# Tuning a minibinder against the flagellar assembly factor FliW

The target was FliW, a flagellar assembly factor from a Treponema species, possibly represented here by a single domain. Its binding site combined nonpolar patches on strands, loops and a helix with charged side chains and exposed backbone groups.

Target sequence: MSEQSEIFEKKLLIEKGLLGFETITNYSLTHADLEPFMWLKAEGEKNLAFLVVDPFILFSDYEIDVDDNSLSEIDIKNPSDVVVLTILTVSKTGEEPTANLQGPVIVNKNNNKAIQVVLSDPRWMTKHSITNQLETRGA

Starting 88-residue minibinder: MSSSSSREERRRRRRRLAERAARILRRAGYDVEVAENPSFLPRPNGNFIILLPLPDDRVAIAYLDEDGRLQVVVLDLETGESERVRVR

Modelled complex:
């Protein structure tokens, strides 16, 4: 379920942090006037921000299987509580942007707690191509 | 699936927007080059966001707004801070 309008301009608590940034737990999720893309910004840390998107908007065959322990850590009670974000890498050197489909951020839209998980499905890569797949779908 | 001419038309559209953005950026003093196939992010409405790398860990973001006007924003990739570039 993609509910970008329901979490626009929200504060998120990522208690275990993001991979590589585990000590930073308070983020803001801000609409960037670039719908459907958003900014996930570390609060109190001016040098850390990530461009994110609901991956189901870009990758129609994407599917996730999140373990029950991860869901319980952020108090997910129903599948409808879930919003999924993937972190994009924008190249400094002009290469195509990529999406981390292996490591999505799972958000409970009711309490704004989130956790980054690592999926075991080998189809999903940490630097997944965005543009090659979307050219065949008329983006 | 898209035919090769449809893909080429979309690529040309993206390149034209990138070249327009680059001219605006150069007038504003930015050192920017446009690749043959500029990087982009697709949008569900069929539009796209052009990404043009800039020196010092920045990227220019160029897109057409709801009124069809070109907007150009310079983004610092480390801070997420942005600055809109005046188009006039």
């Amino acid at each position: 379920m993609s509910e970008q309008s329901e979490i626009f301009e929200k504060k998120l608590l990522i208690e275990k942090g993001l991979l590589g940034f585990e000590t930073i737990t308070n983020y803001s999720l801000t609409h960037a006037d670039l719908e459907p893309f958003m900014w996930l910004k570390a609060e109190g840390e001016k040098n850390l921000a990530f461009l994110v998107v609901d991956p189901f908007i870009l990758f129609s065959d994407y599917e996730i299987d999140v373990d029950d322990n991860s869901l319980s850590e952020i108090d997910i009670k129903n599948p409808s509580d879930v919003v999924v974000l993937t972190i994009l890498t924008v190249s400094k050197t002009g290469e195509e942007p990529t999406a981390n489909l292996q490591g999505p951020v799972i958000v409970n839209k009711n309490n704004n707690k989130a956790i980054q998980v690592v999926l075991s499905d080998p189809r999903w890569m940490t630097k997944h191509s965005i543009t090659n797949q979307l050219e065949t779908r008329g983006a | 699936m898209s035919s090769s001419s449809s893909r080429e038309e979309r690529r040309r559209r993206r390149r034209r927007l990138a070249e327009r953005a680059a001219r605006i950026l150069r007038r504003a003093g930015y050192d920017v080059e446009v690749a043959e196939n500029p990087s982009f992010l697709p949008r569900p409405n069929g539009n796209f966001i052009i990404l043009l790398p800039l020196p010092d860990d920045r990227v220019a973001i160029a897109y057409l707004d709801e009124d069809g006007r070109l907007q150009v924003v310079v983004l610092d990739l480390e801070t997420g801070e942005s600055e809109r570039v005046r188009v006039r």

The binder initially faced target L34, F37, W39, V90, P97 and I130, among others, mostly through its strands. All structures and outcomes below came from computation, and none was measured experimentally. Each design was made from, and compared with, the best one so far, called the baseline. Changes always refer to binder residues.

## Design 1: F40->Y/L41->R/I61->L/E78->R

The predicted binding outcome, with the starting baseline as the point of comparison, was a large loss. The model could not place this variant reliably, so its contacts were unknown. In the baseline's first strand, F40 rested on target T131 and L41 on target F37 and P97. Burying arginine's charge against those nonpolar rings may have been costly, although any of the four changes could have contributed.

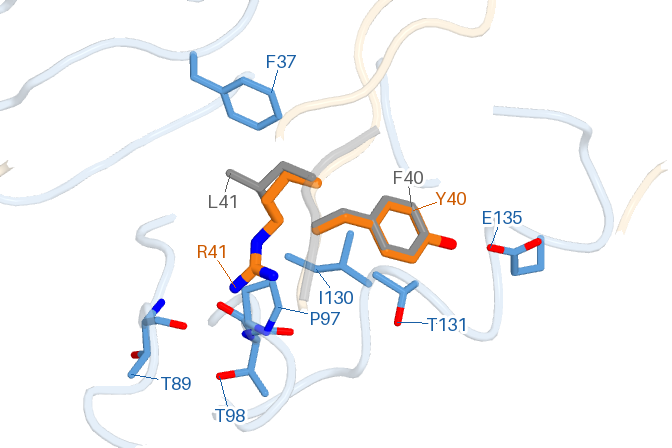
L41->R and F40->Y laid onto the earlier pose near target F37, P97 and T131, with old side chains gray, new ones orange and target residues blue. In every panel, a dashed line is a polar contact in that particular model; the discussion ignores those that don't recur across predictions.

## Design 2: R43->L

Placed in the baseline, R43->L seemed unfavorable to predicted binding. R43, in the first strand, had hydrogen-bonded to the backbone of target E35. Leucine's side chain cannot do this, and it only grazed target P36. Binder L41 gained contact with target I130, but binder L77 left target V90 and binder R84 lost its salt bridge to target D33. These losses probably outweighed the gain in this setting.

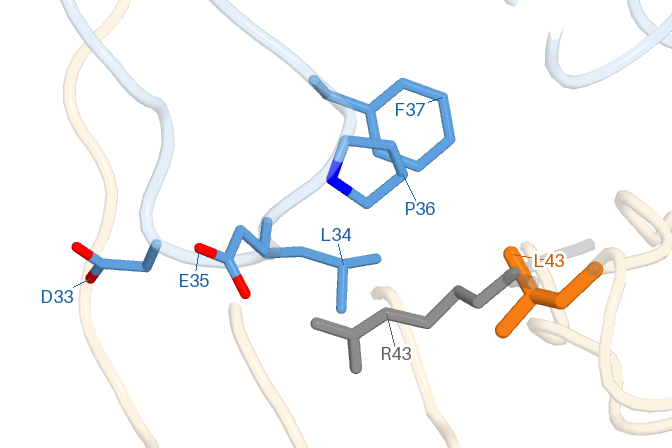
R43->L beside target E35, P36 and F37.

## Design 3: S2->T/F40->K/P42->E/G46->Y

According to the structural model, these changes greatly decreased binding. No dependable pose emerged. S2 and G46 had made little or no contact, whereas F40 had lain against target T131 and P42 against target I130 and L134. Two new charges on this largely nonpolar patch offered a plausible, though unisolated, explanation.

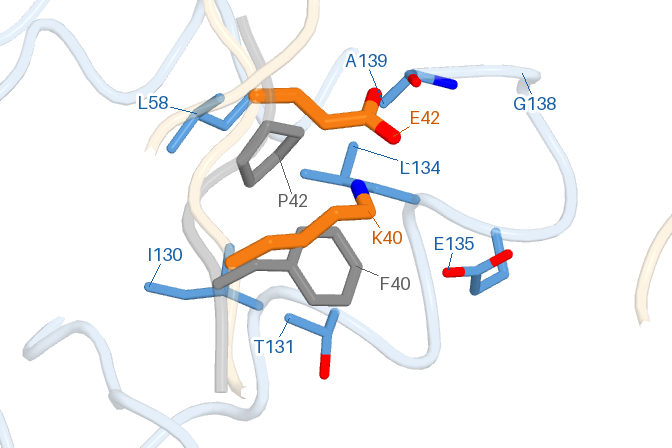
P42->E and F40->K laid onto the earlier pose near target I130, T131 and L134.

## Design 4: S39->Y/R43->M/L75->V/T79->S

This combination was expected to lower affinity sharply. The binder's position became uncertain. Loop residue S39 had hydrogen-bonded to the backbone of target G94 and E95, where tyrosine might not fit. The other changes removed the polar group of R43 and trimmed the side chains that met target W39 (binder L75) and target N47 (binder T79).

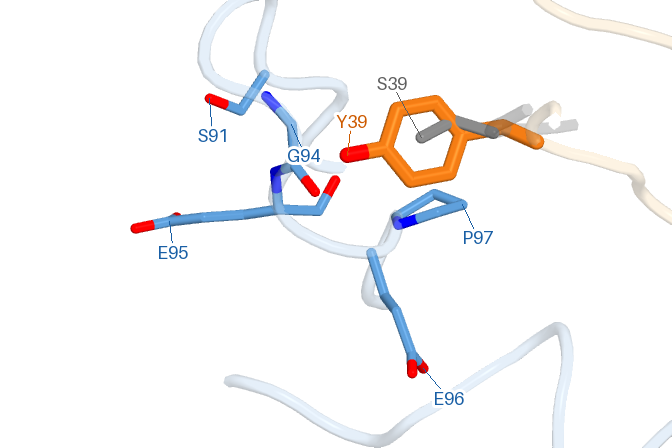
S39->Y near target G94, E95 and P97.

## Design 5: F40->E/G46->E/L51->I/T79->V

The prediction made this set a heavy loser for binding. Again the complex could not be modelled with confidence. F40->E exchanged the ring on target T131 for a charge, and G46->E added another, while L51->I and T79->V altered the residues against target P97 and N47. As in design 3, a charge at position 40 was suspect but never tested alone.

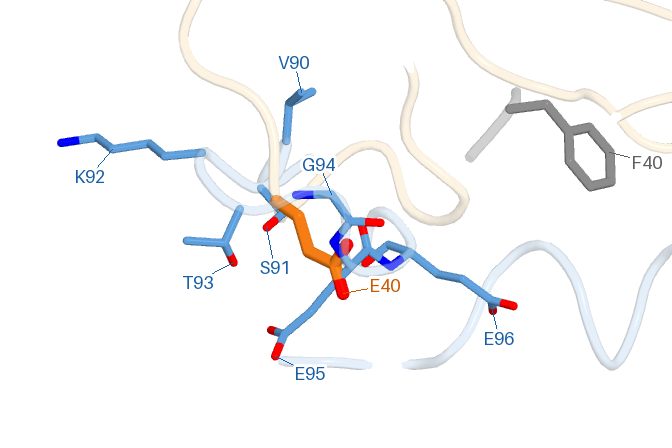
F40->E laid onto the earlier pose, with target K92, G94 and E95 drawn.

## Design 6: S39->H/D57->W/E78->M/R84->N

The computed effect on binding was strongly unfavorable. Without a trustworthy pose, only the old contacts offered clues. The changes removed the charges behind two salt bridges, binder D57 to target K92 and binder R84 to target D33. They also put another ring at position 39, beside the target's G94 loop.

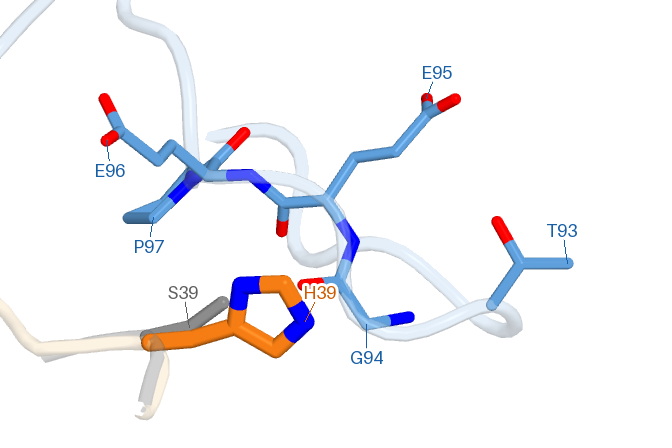
S39->H laid onto the earlier pose near target G94, E95 and E96.

## Design 7: R43->P/L51->I/L75->F/E78->L

Against the baseline, the predicted outcome was a wash. In the fourth strand, F75 kept leucine's contact with target W39 and also reached target A32. In the following loop, L78 retained the backbone hydrogen bond to target L48, added one to target A49 and leaned on target N47. Binder I51 shifted from target P97 to V90.

However, P43 made no lasting contact, and binder R84 lost its salt bridge. Gains and losses may have cancelled, and the starting design remained the baseline.

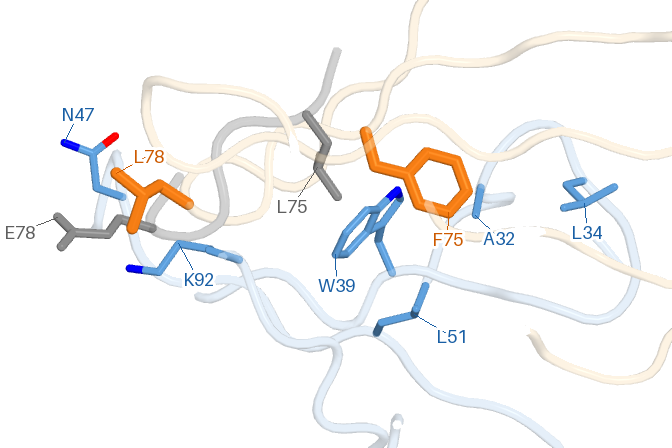
E78->L and L75->F near target A32, W39 and N47.

## Design 8: S39->Y

On its own, S39->Y appeared highly unfavorable to modelled binding. It left no credible pose, so this change alone could have accounted for design 4. Serine had sat close enough to hydrogen-bond with the backbone of target G94 and E95, and a large aromatic ring probably lacked room there.

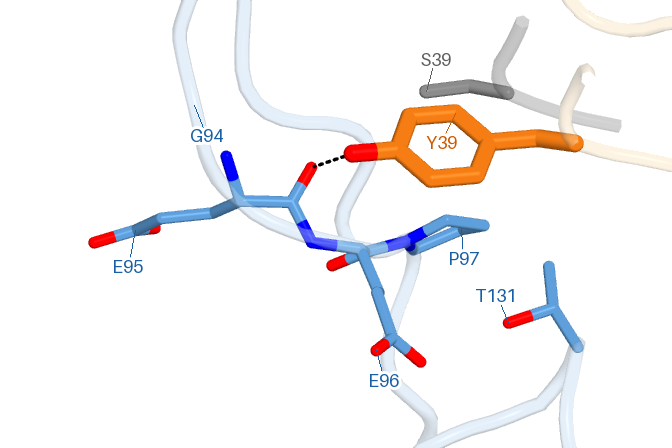
S39->Y beside target G94, E95, E96 and P97.

## Design 9: L17->V/R43->L/E78->A/T79->A

In the structural model, these changes increased binding. A78 kept the backbone hydrogen bond to target L48 and now nestled against target N47, which A79 only brushed. Binder S82 gained hydrogen bonds to target W39 and the backbone of target A32, and binder L41 reached target I130. Helix position 17 stayed off the interface, and L43 gave up arginine's hydrogen bond for a glancing contact with target L58.

Smaller loop residues may have let the neighboring strand settle against the target. Since R43->L had been unfavorable alone, its companions probably offset it or altered its effect. This design became the baseline, with all four changes.

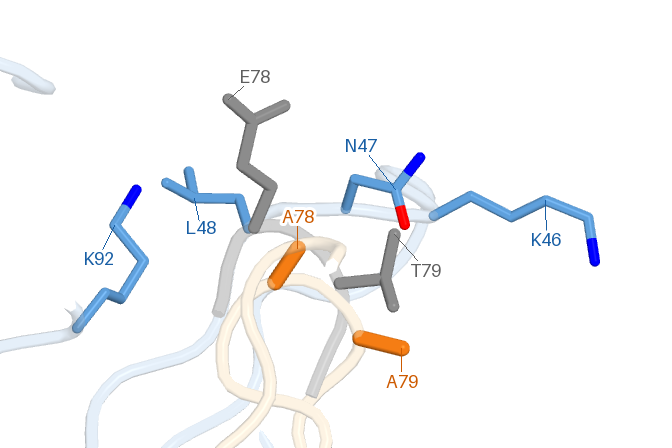
E78->A and T79->A near target K46, N47 and L48.

## Design 10: P42->Y

P42->Y was expected to reduce affinity greatly. Proline had fitted against target I130, whereas tyrosine lay on target L134. In the binder's helix, R10 lost contact with target G138 and A139, and R14 lost its hydrogen bond to the A139 backbone. Proline's compact, rigid ring probably held the first strand in a shape suited to this part of the target.

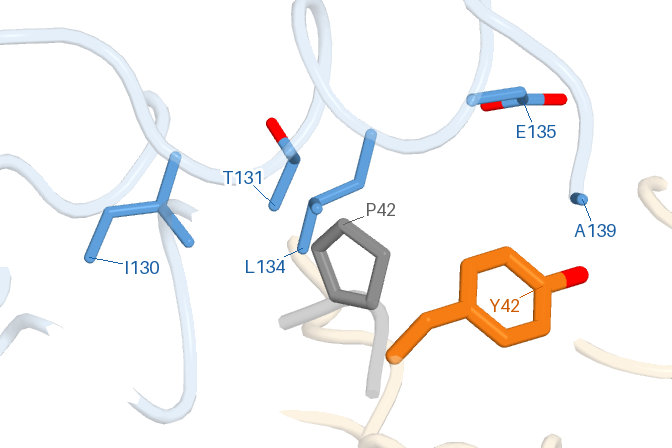
P42->Y near target I130, T131 and L134.

## Design 11: P44->Y/L51->F/V73->Y/E81->L

These changes counted as a loser for predicted binding. Y44 left target I57 for R137, and F51 kept target V90 but traded P97 for F37. Y73 gained contact with target D33 and L34, while position 81 remained peripheral. Meanwhile, binder L41 lost target P97, and binder S39 and R84 lost hydrogen bonds to the backbone of target G94 and D33, respectively. The added rings seemed to disturb more than they supplied.

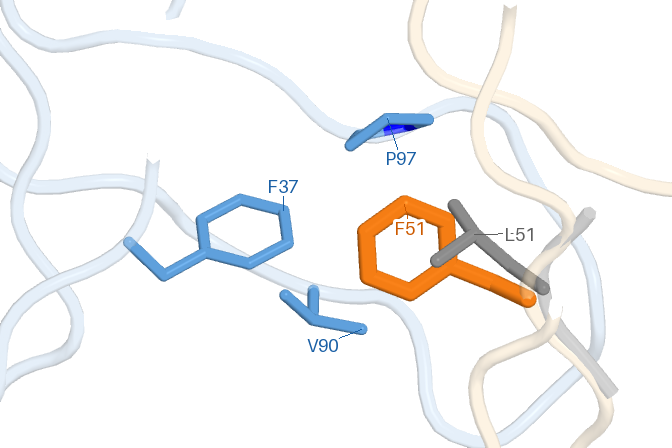
L51->F among target F37, V90 and P97.

## Design 12: I49->L

The computed effect of I49->L on binding was favorable. Both residues, in the second strand, packed against target L34 and F37, and binder D57 actually lost its packing against target K92. The contacts therefore did not explain the gain. Leucine, branching farther from the backbone, may simply have matched this nonpolar surface better. The change was carried into the baseline.

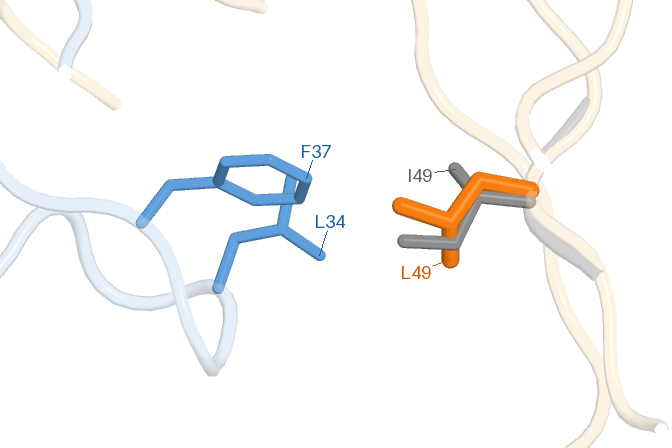
I49->L against target L34 and F37.

## Design 13: L75->I

Relative to the new baseline, the predicted outcome of L75->I was a large loss. Leucine had touched both target W39 and target L51, but isoleucine kept only W39. Binder S82 lost its hydrogen bond to that tryptophan, and binder L77 left target V90. A new salt bridge from binder R14 to target E135, and contact between binder V59 and target V90, did not compensate.

Branching next to the backbone may have fitted poorly here. That reading agreed with valine in design 4 and phenylalanine in design 7, although neither was tested alone.

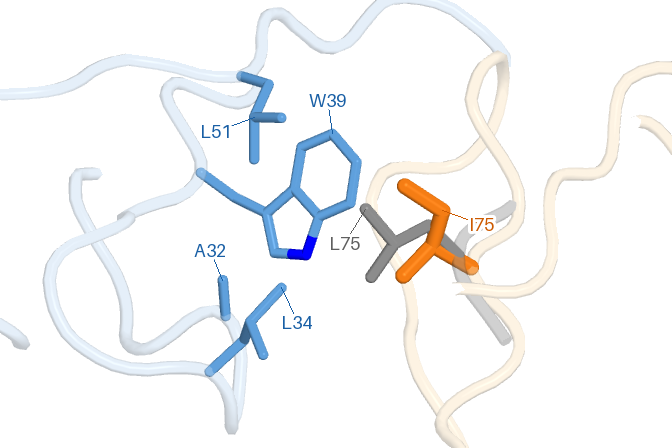
L75->I near target W39 and L51.

## Design 14: F40->A/P42->Q/E81->V/S82->A

In the baseline, this set seemed very unfavorable to predicted binding. A40 scarcely reached target T131, and Q42 kept target L134 but lost I130 and T131. In the fifth strand, A82 lost serine's hydrogen bonds to target A32 and W39, while V81 stayed marginal. Weakening two separate regions at once probably explained the size of the loss.

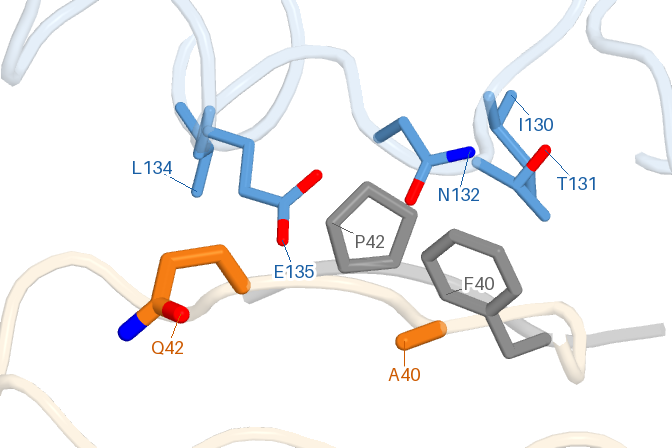
P42->Q and F40->A near target I130, T131 and L134.

## Design 15: R10->D/S39->D/P44->N/P53->D

According to the model, these changes decreased binding substantially. D39 touched target P97 but lacked serine's hydrogen bonds to target G94 and E95. D53 lost proline's contact with target K92, and D10 drifted from target E135. N44 stayed on target I57 and added a hydrogen bond to its backbone. The new aspartates may have been repelled by acidic target residues such as E95 and E135.

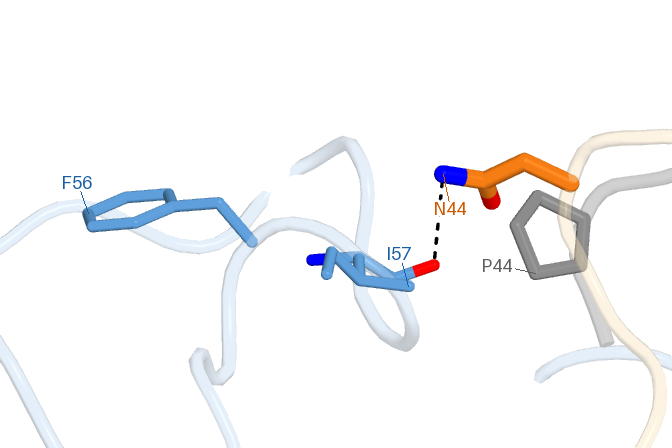
P44->N beside target F56 and I57.

## Design 16: L41->M/A78->L/G80->F/E81->F

These changes were expected to lower affinity steeply. The model found no convincing placement. L41 had contacted target F37, L58 and I130, and the backbone of G80 had hydrogen-bonded to target W39 and K41. Leucine at 78 had been accommodated in design 7, so crowding where glycine had approached so closely was one plausible cause.

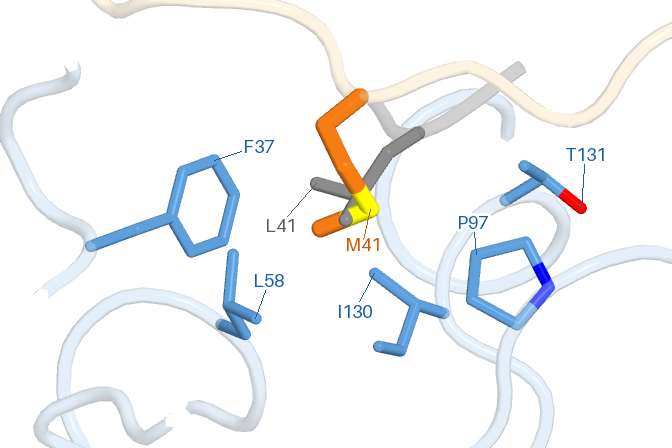
L41->M among target F37, L58 and I130.

## Design 17: A21->G/S39->A/F40->Y/L41->I

The prediction made this combination a winner for binding. Y40 stayed on target T131 and gained a hydrogen bond to it through its own backbone. I41 kept target F37 and exchanged L58 and I130 for P97. Helix position 21 remained away from the target. A39 gave up serine's hydrogen bonds, suggesting that small size mattered more there than the hydroxyl.

The first strand may have seated better, but no single change could be credited. All four were carried forward.

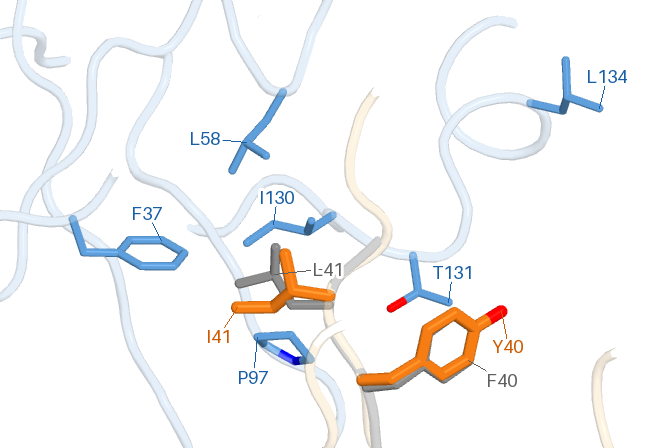
L41->I and F40->Y near target F37, P97 and T131.

## What the predictions favored against FliW

Design 17 was the best overall, with a confidently modelled interface and far better predicted binding than the start. It carried L17->V/A21->G/S39->A/F40->Y/L41->I/R43->L/I49->L/E78->A/T79->A.

Final sequence: MSSSSSREERRRRRRRVAERGARILRRAGYDVEVAENPAYIPLPNGNFLILLPLPDDRVAIAYLDEDGRLQVVVLDLAAGESERVRVR

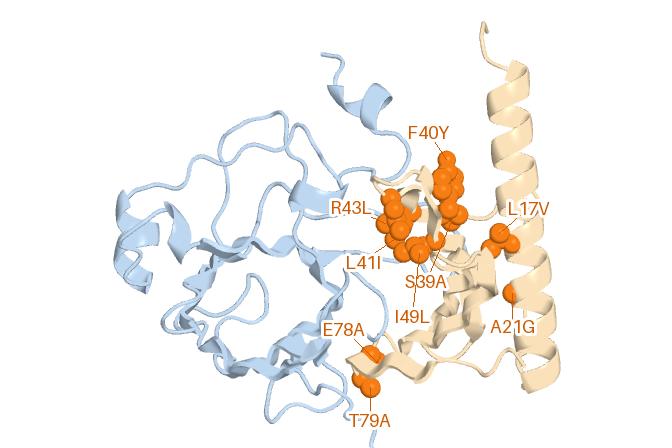
The final complex, with the target pale blue, the binder pale orange and side chains that differ from the start as orange spheres.

The predictions favored a nonpolar center of well-matched shape. Binder I41, L49, L51, V59, I61 and Y63 covered target L34, F37, V90 and P97, and L75 met target W39. Leucine was preferred over isoleucine at both 49 and 75. An aromatic residue at 40 and proline at 42 suited target T131, while binder P44 and P53 rested on target I57 and K92.

Close approaches favored small residues: alanine or serine at 39, alanine at 78 and 79, and glycine at 80. Polar anchors completed the interface, with binder D57 paired to target K92, binder S82 bonded to target A32 and W39, and binder R84 to the backbone of target D33.

The clearest changes to avoid, each predicted to be costly alone, were tyrosine at 39 or 42 and isoleucine at 75. Charges at 39 through 42 and bulk at 80 also looked unfavorable, though only in combination with other changes.